# Substitutions in a minibinder against a GreA/GreB C-terminal domain-containing protein

The target is the transcription elongation factor GreA/GreB C-terminal domain-containing protein from Dermacoccus.

Target sequence: MSTQDIDKETLKADLVKHLKEQADANSEAVALESHEAQATGTDEVDVDDISHEDEAGDLHAMYQETDDRQQELITTAENLDVSAKETVEPGAVVSFGDEVYLVGVAVSEFESQGRSFSGISTDAPIYNGISGKRAGDTFDLNDATQTITSVQ

Starting binder: SARLARIRRKYRQAEELLRFILKILRALEAVPGKNEKLKKDVREGRETYERFKKEFEEVKAAGKPVPTKLMLKIIILRMLAQLIAPAAGVKVHQ

A model of the two together, with the target as the first chain:
């Protein structure tokens, strides 16, 4: 109904904020678990020590990978060119059915401007079916024909 | 006692995290396609999950507290699964 009123600079800013909040929540979850173990006198791992060399190489490597992936998402979102688009490409907002996608960053649903959006990357299977298409074009999804209702 | 209640609360927490991780892994394993990097990540994630699950089950069977490092590994694996899922088009429900 109000897809014509999407402000893409606001959408990009809200995406970046969402990703940063996700990163903060993840860091807090790790910190809270470490703090709770310290408070109870159980086997402790200081969050500040996760980045240091230790016997638990799995833990350090996993935490570093999580951080690396999170920062890649943030950087990609910050660099997204959200100027007006007529074809499905990075920076476009594409609609079909009840779905609205920002193209260029793979992210679960986030809120912007009173509605929900999702992000798809160019690596996503759905992107292969819609890349370069325009409003009014069709594509197949799950053995059903879909029509792109808008591209912005 | 308060100590026993904390131990049992951590068992429940670990079990919930492991169920969530498995739900995501199964959805990722079902994704068709030729993305070899994704397939490798999912295979490695499944192997890691099985290792952590086995370690947790051994601890629980012995009646011991979940080691903090194991709990942190499970928490971080959940985070990784959540970050990888959207790249494969897998929706994650909280």
């Amino acid at each position: 109904m109000s897809t014509q009123d999407i402000d893409k600079e606001t959408l990009k800013a809200d995406l970046v904020k969402h990703l940063k909040e996700q990163a903060d929540a993840n860091s807090e979850a790790v910190a809270l678990e470490s703090h709770e173990a310290q408070a109870t006198g159980t086997d402790e791992v200081d969050v500040d020590d996760i980045s240091h060399e230790d016997e638990a190489g799995d833990l350090h490597a996993m935490y570093q990978e999580t951080d690396d992936r999170q920062q890649e998402l943030i950087t990609t979102a910050e660099n997204l060119d959200v100027s007006a688009k007529e074809t499905v490409e990075p920076g476009a907002v594409v609609s079909f059915g009840d779905e609205v996608y920002l193209v260029g960053v793979a992210v679960s649903e986030f809120e912007s401007q009173g509605r929900s959006f999702s992000g798809i990357s160019t690596d996503a299977p759905i992107y292969n079916g819609i890349s370069g298409k325009r409003a009014g074009d069709t594509f197949d999804l799950n053995d059903a024909t879909q029509t792109i209702t808008s591209v912005q | 006692s308060a100590r026993l209640a904390r131990i049992r609360r951590k068992y429940r927490q670990a079990e919930e995290l492991l169920r969530f991780i498995l739900k995501i892994l199964r959805a990722l394993e079902a994704v068709p396609g030729k993305n070899e990097k994704l397939k490798k990540d999912v295979r490695e994630g499944r192997e890691t999950y099985e290792r952590f699950k086995k370690e947790f089950e051994e601890v629980k069977a012995a009646g011991k507290p979940v080691p903090t490092k194991l709990m942190l590994k499970i928490i971080i694996l959940r985070m990784l699964a959540q970050l990888i899922a959207p790249a494969a088009g897998v929706k994650v429900h909280q």

All structures and binding effects described here are computed predictions, not laboratory measurements.

## P86Q

Binder P86, in helix 3, rests against the target loop of A106, V107 and S108. Replacing it with glutamine is predicted to stabilize the complex, and this mutant becomes the template, the design on which later substitutions are made.

Q86 stays against target V107 and forms a hydrogen bond with target Q22. That bond may help, as may the removal of proline, which cannot donate a backbone hydrogen bond within a helix.

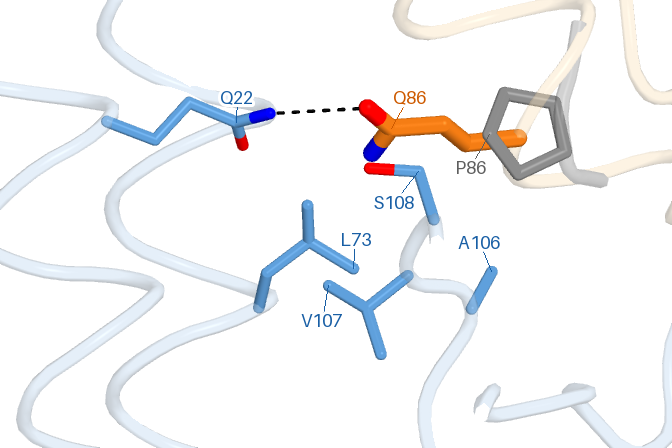
P86Q near target Q22, A106, V107 and S108, with the old side chain in gray, the new one in orange and target residues in blue. The close-ups each come from a single predicted structure, whose polar contacts are dashed; only those that persist from model to model count as bonds in the text.

## T68H, L80Q and A87F

In binder helix 3, T68 touches target A37 and V45 and hydrogen-bonds to D43, L80 lies against target E65 and R69, and A87 grazes target A106, S121 and A124. Predicted stability stays about the same, so the template stands.

F87 reaches target D123, A124 and P125, and Q80 hydrogen-bonds to target T66. However, H68 leaves target V45, and salt bridges to target R69 and D58 disappear. Gains and losses may cancel.

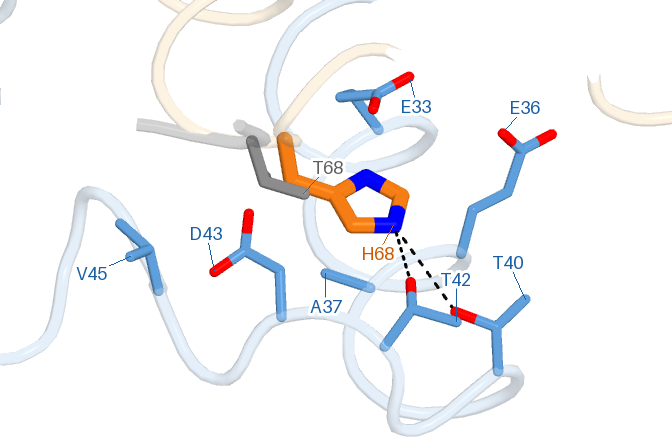
T68H with target A37, T40, D43 and V45.

## L77Q and G89D

Binder L77, in helix 3, touches target M62, while loop residue G89 has no lasting partner. The pair makes little difference to predicted stability and is not kept.

Q77 still meets target M62, and D89 reaches target I120. A carboxylate is a poor match for isoleucine, which may be why the added contact brings no evident benefit.

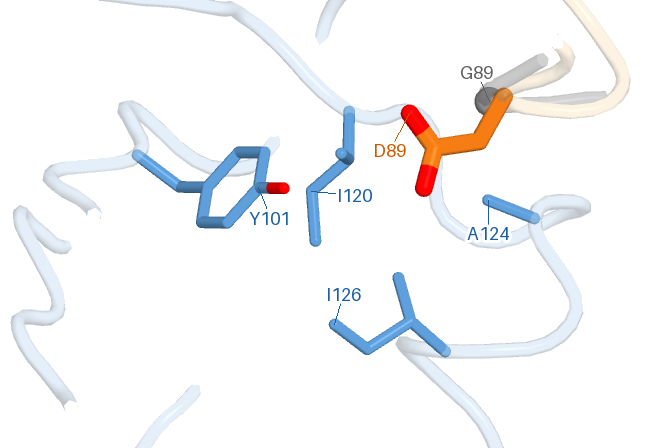
G89D with target Y101, I120, A124 and I126.

## T68R

Binder T68 sits against target A37, D43 and V45, hydrogen-bonding to the D43 backbone. With arginine here, the modelled complex is about as stable as before, and the template keeps threonine.

R68 trades those contacts for one with target S34 and forms no salt bridge with the nearby acids. The threonine's particular interactions appear dispensable.

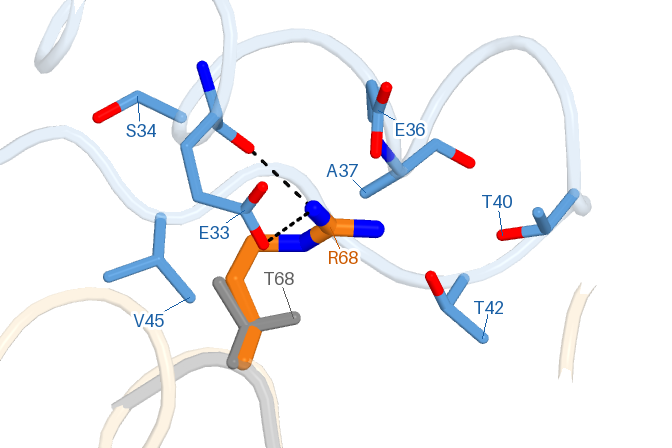
T68R with target S34, E36, A37 and V45.

## N35Q and M79I

Binder loop residue N35 only brushes target D123, and M79 in helix 3 lies across target N26, V30 and T66. Together the substitutions are predicted to stabilize the complex, and both enter the template.

Q35 remains peripheral, near target T122, D123 and N128. I79 keeps target N26 and T66, and neighboring binder L80 regains contact with T66. A compact, less flexible side chain may seat the helix better, but neither substitution is tested alone.

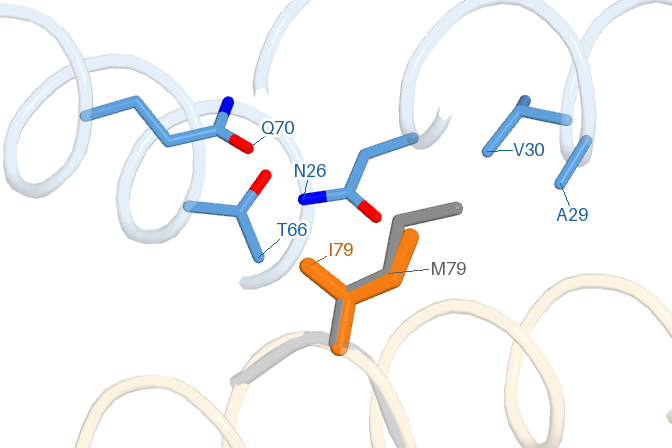
M79I with target N26, V30 and T66.

## K73M

Binder K73, in helix 3, leans on target L59. Methionine leaves predicted stability essentially unchanged and is not adopted.

M73 touches target L59 and M62, and binder K69 also reaches L59. Lysine's hydrocarbon stem may already supply most of the useful nonpolar contact.

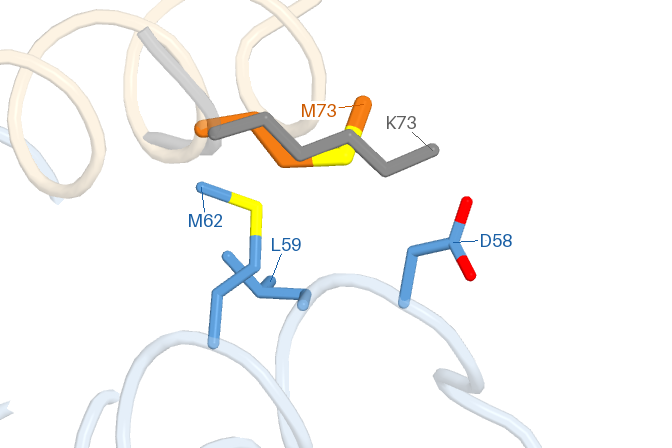
K73M with target D58, L59 and M62.

## V31M and Q86D

Binder V31, in a loop, contacts target P125. Binder Q86 hydrogen-bonds to target Q22 and touches V107 and S108. The computed effect is neutral, and the template is retained.

M31 still contacts target P125, while D86 lies against target A106 and V107 without the bond to Q22. That bond therefore seems inessential, making proline removal a more plausible explanation for the earlier P86Q gain.

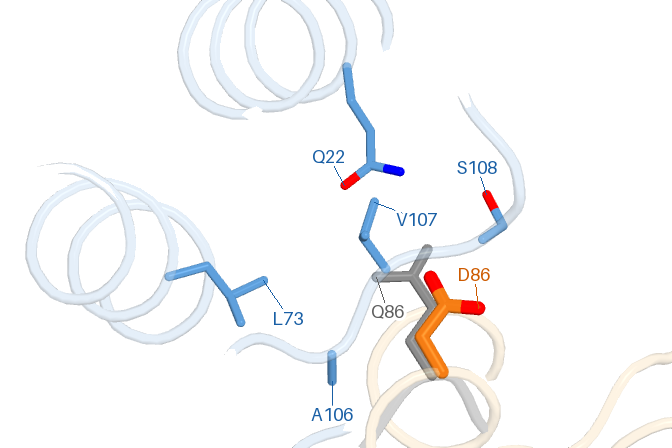
Q86D with target Q22, A106, V107 and S108.

## V31M

Here the only residue replaced is binder V31, the loop valine against target P125. Methionine is predicted neither to stabilize nor to destabilize the complex, so valine stays.

Either side chain appears to cover the proline ring adequately. Since the preceding pair is also neutral, Q86D probably has little effect by itself.

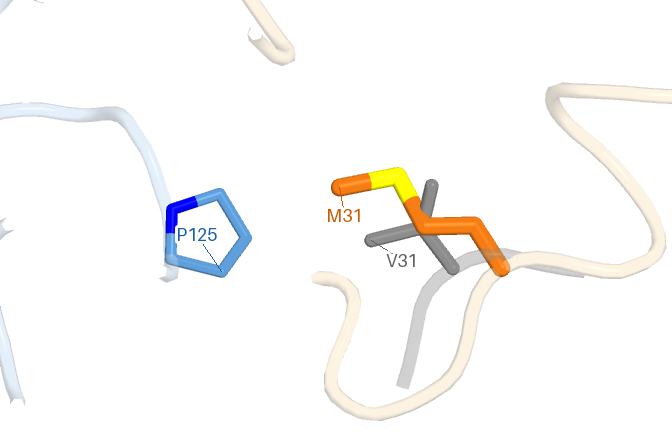
V31M beside target P125.

## Q35S and I79N

Binder Q35 skims target T122, D123 and N128, and binder I79 contacts target N26 and T66. This mutant is predicted to be roughly as stable as the template and is set aside.

S35 has no persistent target partner. N79 hydrogen-bonds to the backbone of target N26, while binder L80 loses target T66 and binder L83 loses target R69. The polar bond may offset lost packing, suggesting that position 79 need not be hydrophobic.

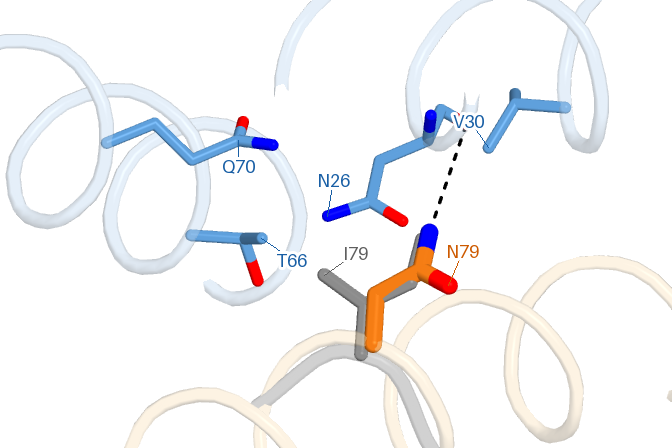
I79N with target N26, V30, T66 and Q70.

## K73R

The template's K73 touches target L59. Arginine produces no clear shift in predicted stability, and lysine remains.

R73 keeps target L59 and adds salt bridges to target D54 and D58. Exposed ion pairs compete with water and often yield little net energy, which may explain why lysine, methionine and arginine fare alike.

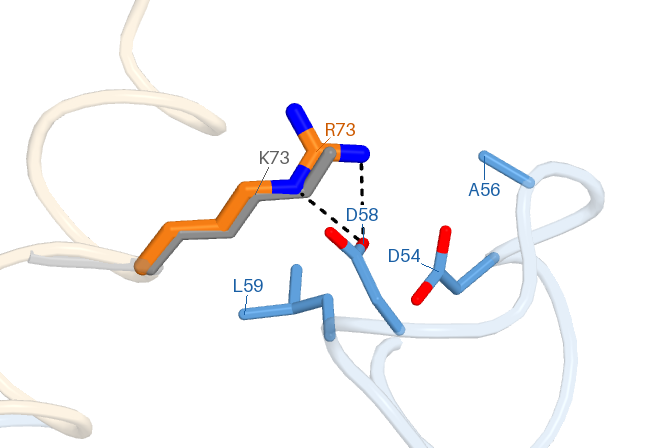
K73R with target D54, D58 and L59.

## K39E

Binder K39, in helix 2, makes no sustained contact with the target. Reversing its charge has little computed effect, and the substitution is dropped.

E39 is equally detached, so this position probably lies outside the interface. Binder Q86 loses its contact with target V107 at no evident cost.

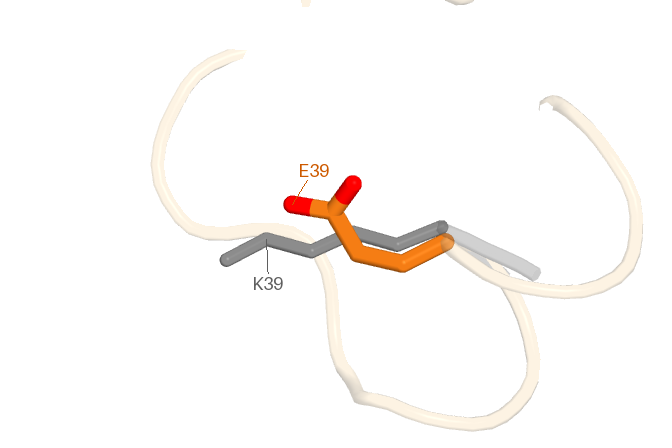
K39E, with no target residue close enough to be drawn.

## K69V

In the current template, binder K69 of helix 3 has no regular target partner. Predicted stability holds level with valine, which is not carried forward.

V69 meets target V45, and binder T68 gains a hydrogen bond to the target D43 backbone, but binder R6 loses its packing against target T40. The small hydrophobic contact may be too modest to matter.

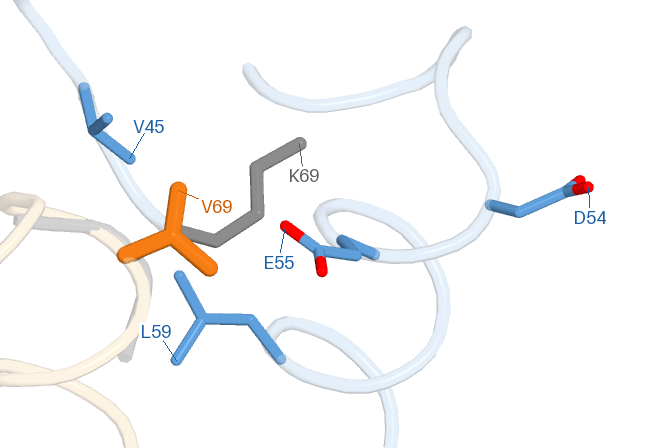
K69V with target V45, D54, E55 and L59.

## P32I

Binder P32 sits in the loop after helix 1, lightly touching target P125. Isoleucine is predicted to destabilize the complex, so the template keeps proline.

I32 does not engage the target, and adjacent binder V31 also loses target P125. Proline restricts the backbone and may hold this loop in a shape that presents its neighbors to the target.

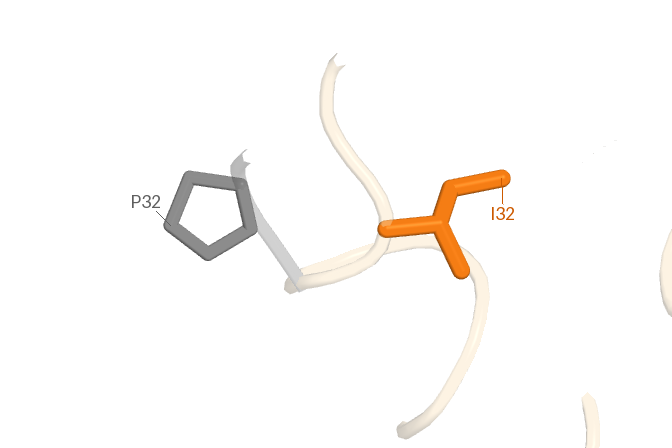
P32I, with the old binder laid onto the new pose and no target residue close enough to be drawn.

## R9Q and L83F

Binder R9, in helix 1, forms a salt bridge with target E36. Binder L83, in helix 3, contacts target T66, R69 and Q70. The combination is neutral for predicted stability and is left behind.

Q9 loses the target, while F83 keeps the leucine's partners and adds target L73. The larger ring may compensate for the missing salt bridge, or both changes may be minor.

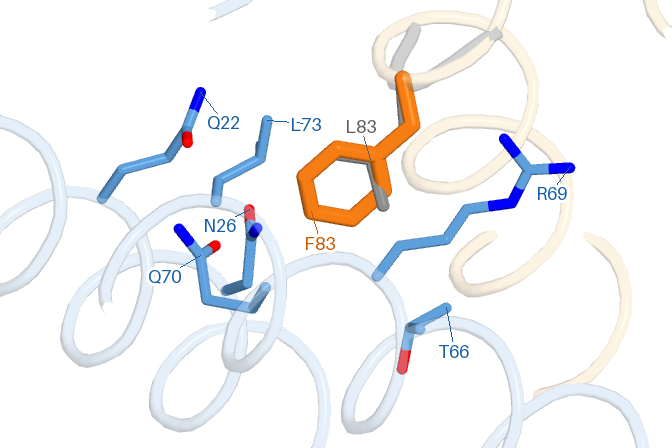
L83F with target T66, R69, Q70 and L73.

## G33W, L80K and L83Y

Binder loop residue G33 just reaches target P125. In helix 3, L80 contacts target E65, T66 and R69, and L83 contacts target T66, R69 and Q70. This mutant is predicted to destabilize the complex greatly, and the template is unchanged.

K80 trades its packing for a salt bridge with target E65. Y83 adds contacts with target Q22 and L73 and a hydrogen bond to N26. W33 finds no partner, and binder V31 loses target P125.

Glycine permits turns that tryptophan resists, so loop distortion is a plausible cause. Placing a charge at position 80 or a hydroxyl at 83 could also be costly, and the effects cannot be separated.

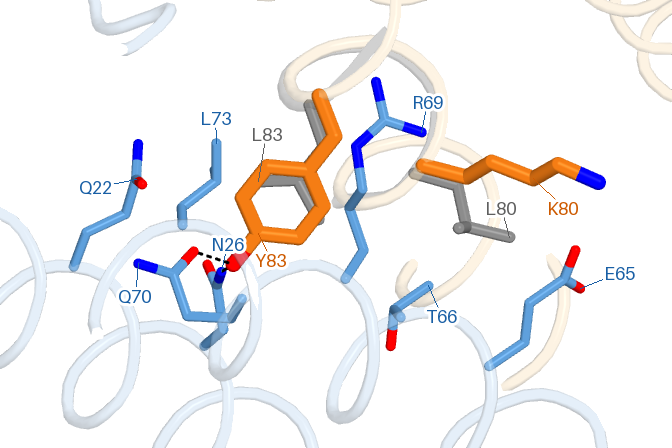
L83Y and L80K with target N26, E65, T66, R69 and Q70.

## Q13R and L77Y

Binder Q13, in helix 1, makes glancing contact with target E33, and binder L77 rests on target M62. The pair is predicted to destabilize the complex and is discarded.

R13 forms salt bridges with target E33 and E36, and Y77 still touches target M62, so the contacts do not explain the loss. Tyrosine may be too bulky, or arginine may crowd acids already paired with binder R9 and K10.

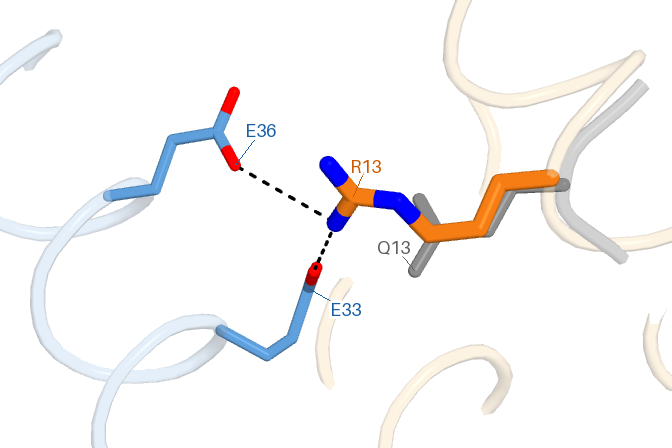
Q13R with target E33 and E36.

## K34L, Q35N and Q86D

In the binder loop, K34 grazes target P125 and Q35 skims target T122, D123 and N128. Binder Q86 hydrogen-bonds to target Q22 and touches V107 and S108. The three substitutions are predicted to stabilize the complex, and all join the template.

L34 now lies against target P125, a suitably nonpolar partner, although binder V31 leaves it. The restored N35 hydrogen-bonds to target D123, and D86 contacts target A106 and V107. Binder L38 also reaches target D123, and the backbone of binder A87 bonds to target S121.

Q86D looked neutral earlier, which points toward the loop substitutions, but no mutant isolates either one.

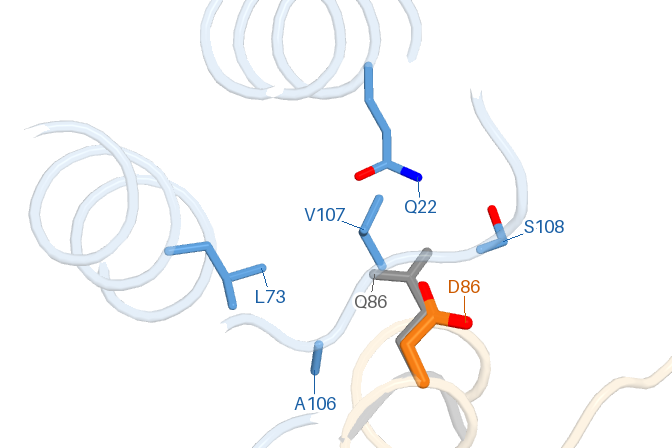
Q86D with target Q22, L73, A106 and V107.

## D41E

Binder D41, in helix 2, forms a salt bridge with target R69. Glutamate leaves the modelled complex about equally stable, and aspartate is kept.

E41 makes the same salt bridge, suggesting that either side-chain length can reach the flexible arginine.

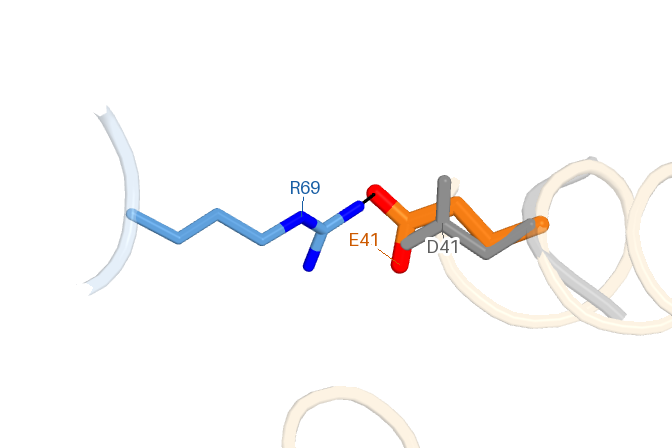
D41E beside target R69.

## The final design

The best design is the template produced by K34L, Q35N and Q86D. It differs from the start by K34L, M79I and P86D, since position 35 has returned to asparagine. It is predicted to form a much more stable complex than the starting binder, and its interface is modelled with confidence.

Final binder: SARLARIRRKYRQAEELLRFILKILRALEAVPGLNEKLKKDVREGRETYERFKKEFEEVKAAGKPVPTKLMLKIIILRILAQLIADAAGVKVHQ

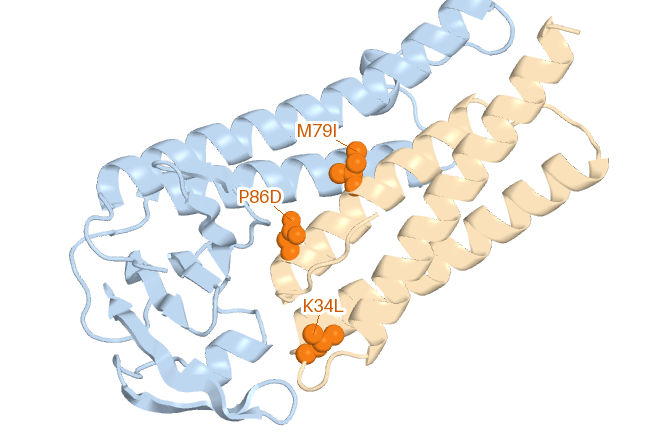
The whole final complex, with the target in pale blue, the binder in pale orange and side chains that differ from the start as orange spheres.

## What the predictions favor for this target

Binder helix 3 carries the center of the interface. Its L72, I76, L77, I79, L80 and L83 cover a helical target surface that includes V30, L59, M62, Y63 and T66. The models support mostly medium-sized nonpolar side chains here, although L72 and I76 are never varied, and uncharged polar residues are tolerated at 77, 79 and 80 in combination mutants. At position 86, glutamine or aspartate appears preferable to proline.

The binder loop after helix 1 supplies another patch. The predictions favor keeping P32, probably G33 as well, and combining a nonpolar L34 against target P125 with a hydrogen-bonding N35 beside target D123.

Complementary charges surround these patches. Binder R9 and K10 pair with the acidic target patch of E33 and E36, binder K37 with target D123, binder R51 with target D58, and binder K91 with target E99 and E109. Either acid at binder position 41 suits target R69. Positions 39, 68, 69 and 73 accept the alternatives tried, and extra salt bridges bring no predicted gain.

The predictions argue against P32I, against combining Q13R with L77Y, and most strongly against combining G33W, L80K and L83Y. They favor preserving the loop's shape and the close fit of helix 3 over adding bulk or charge simply to make more contacts.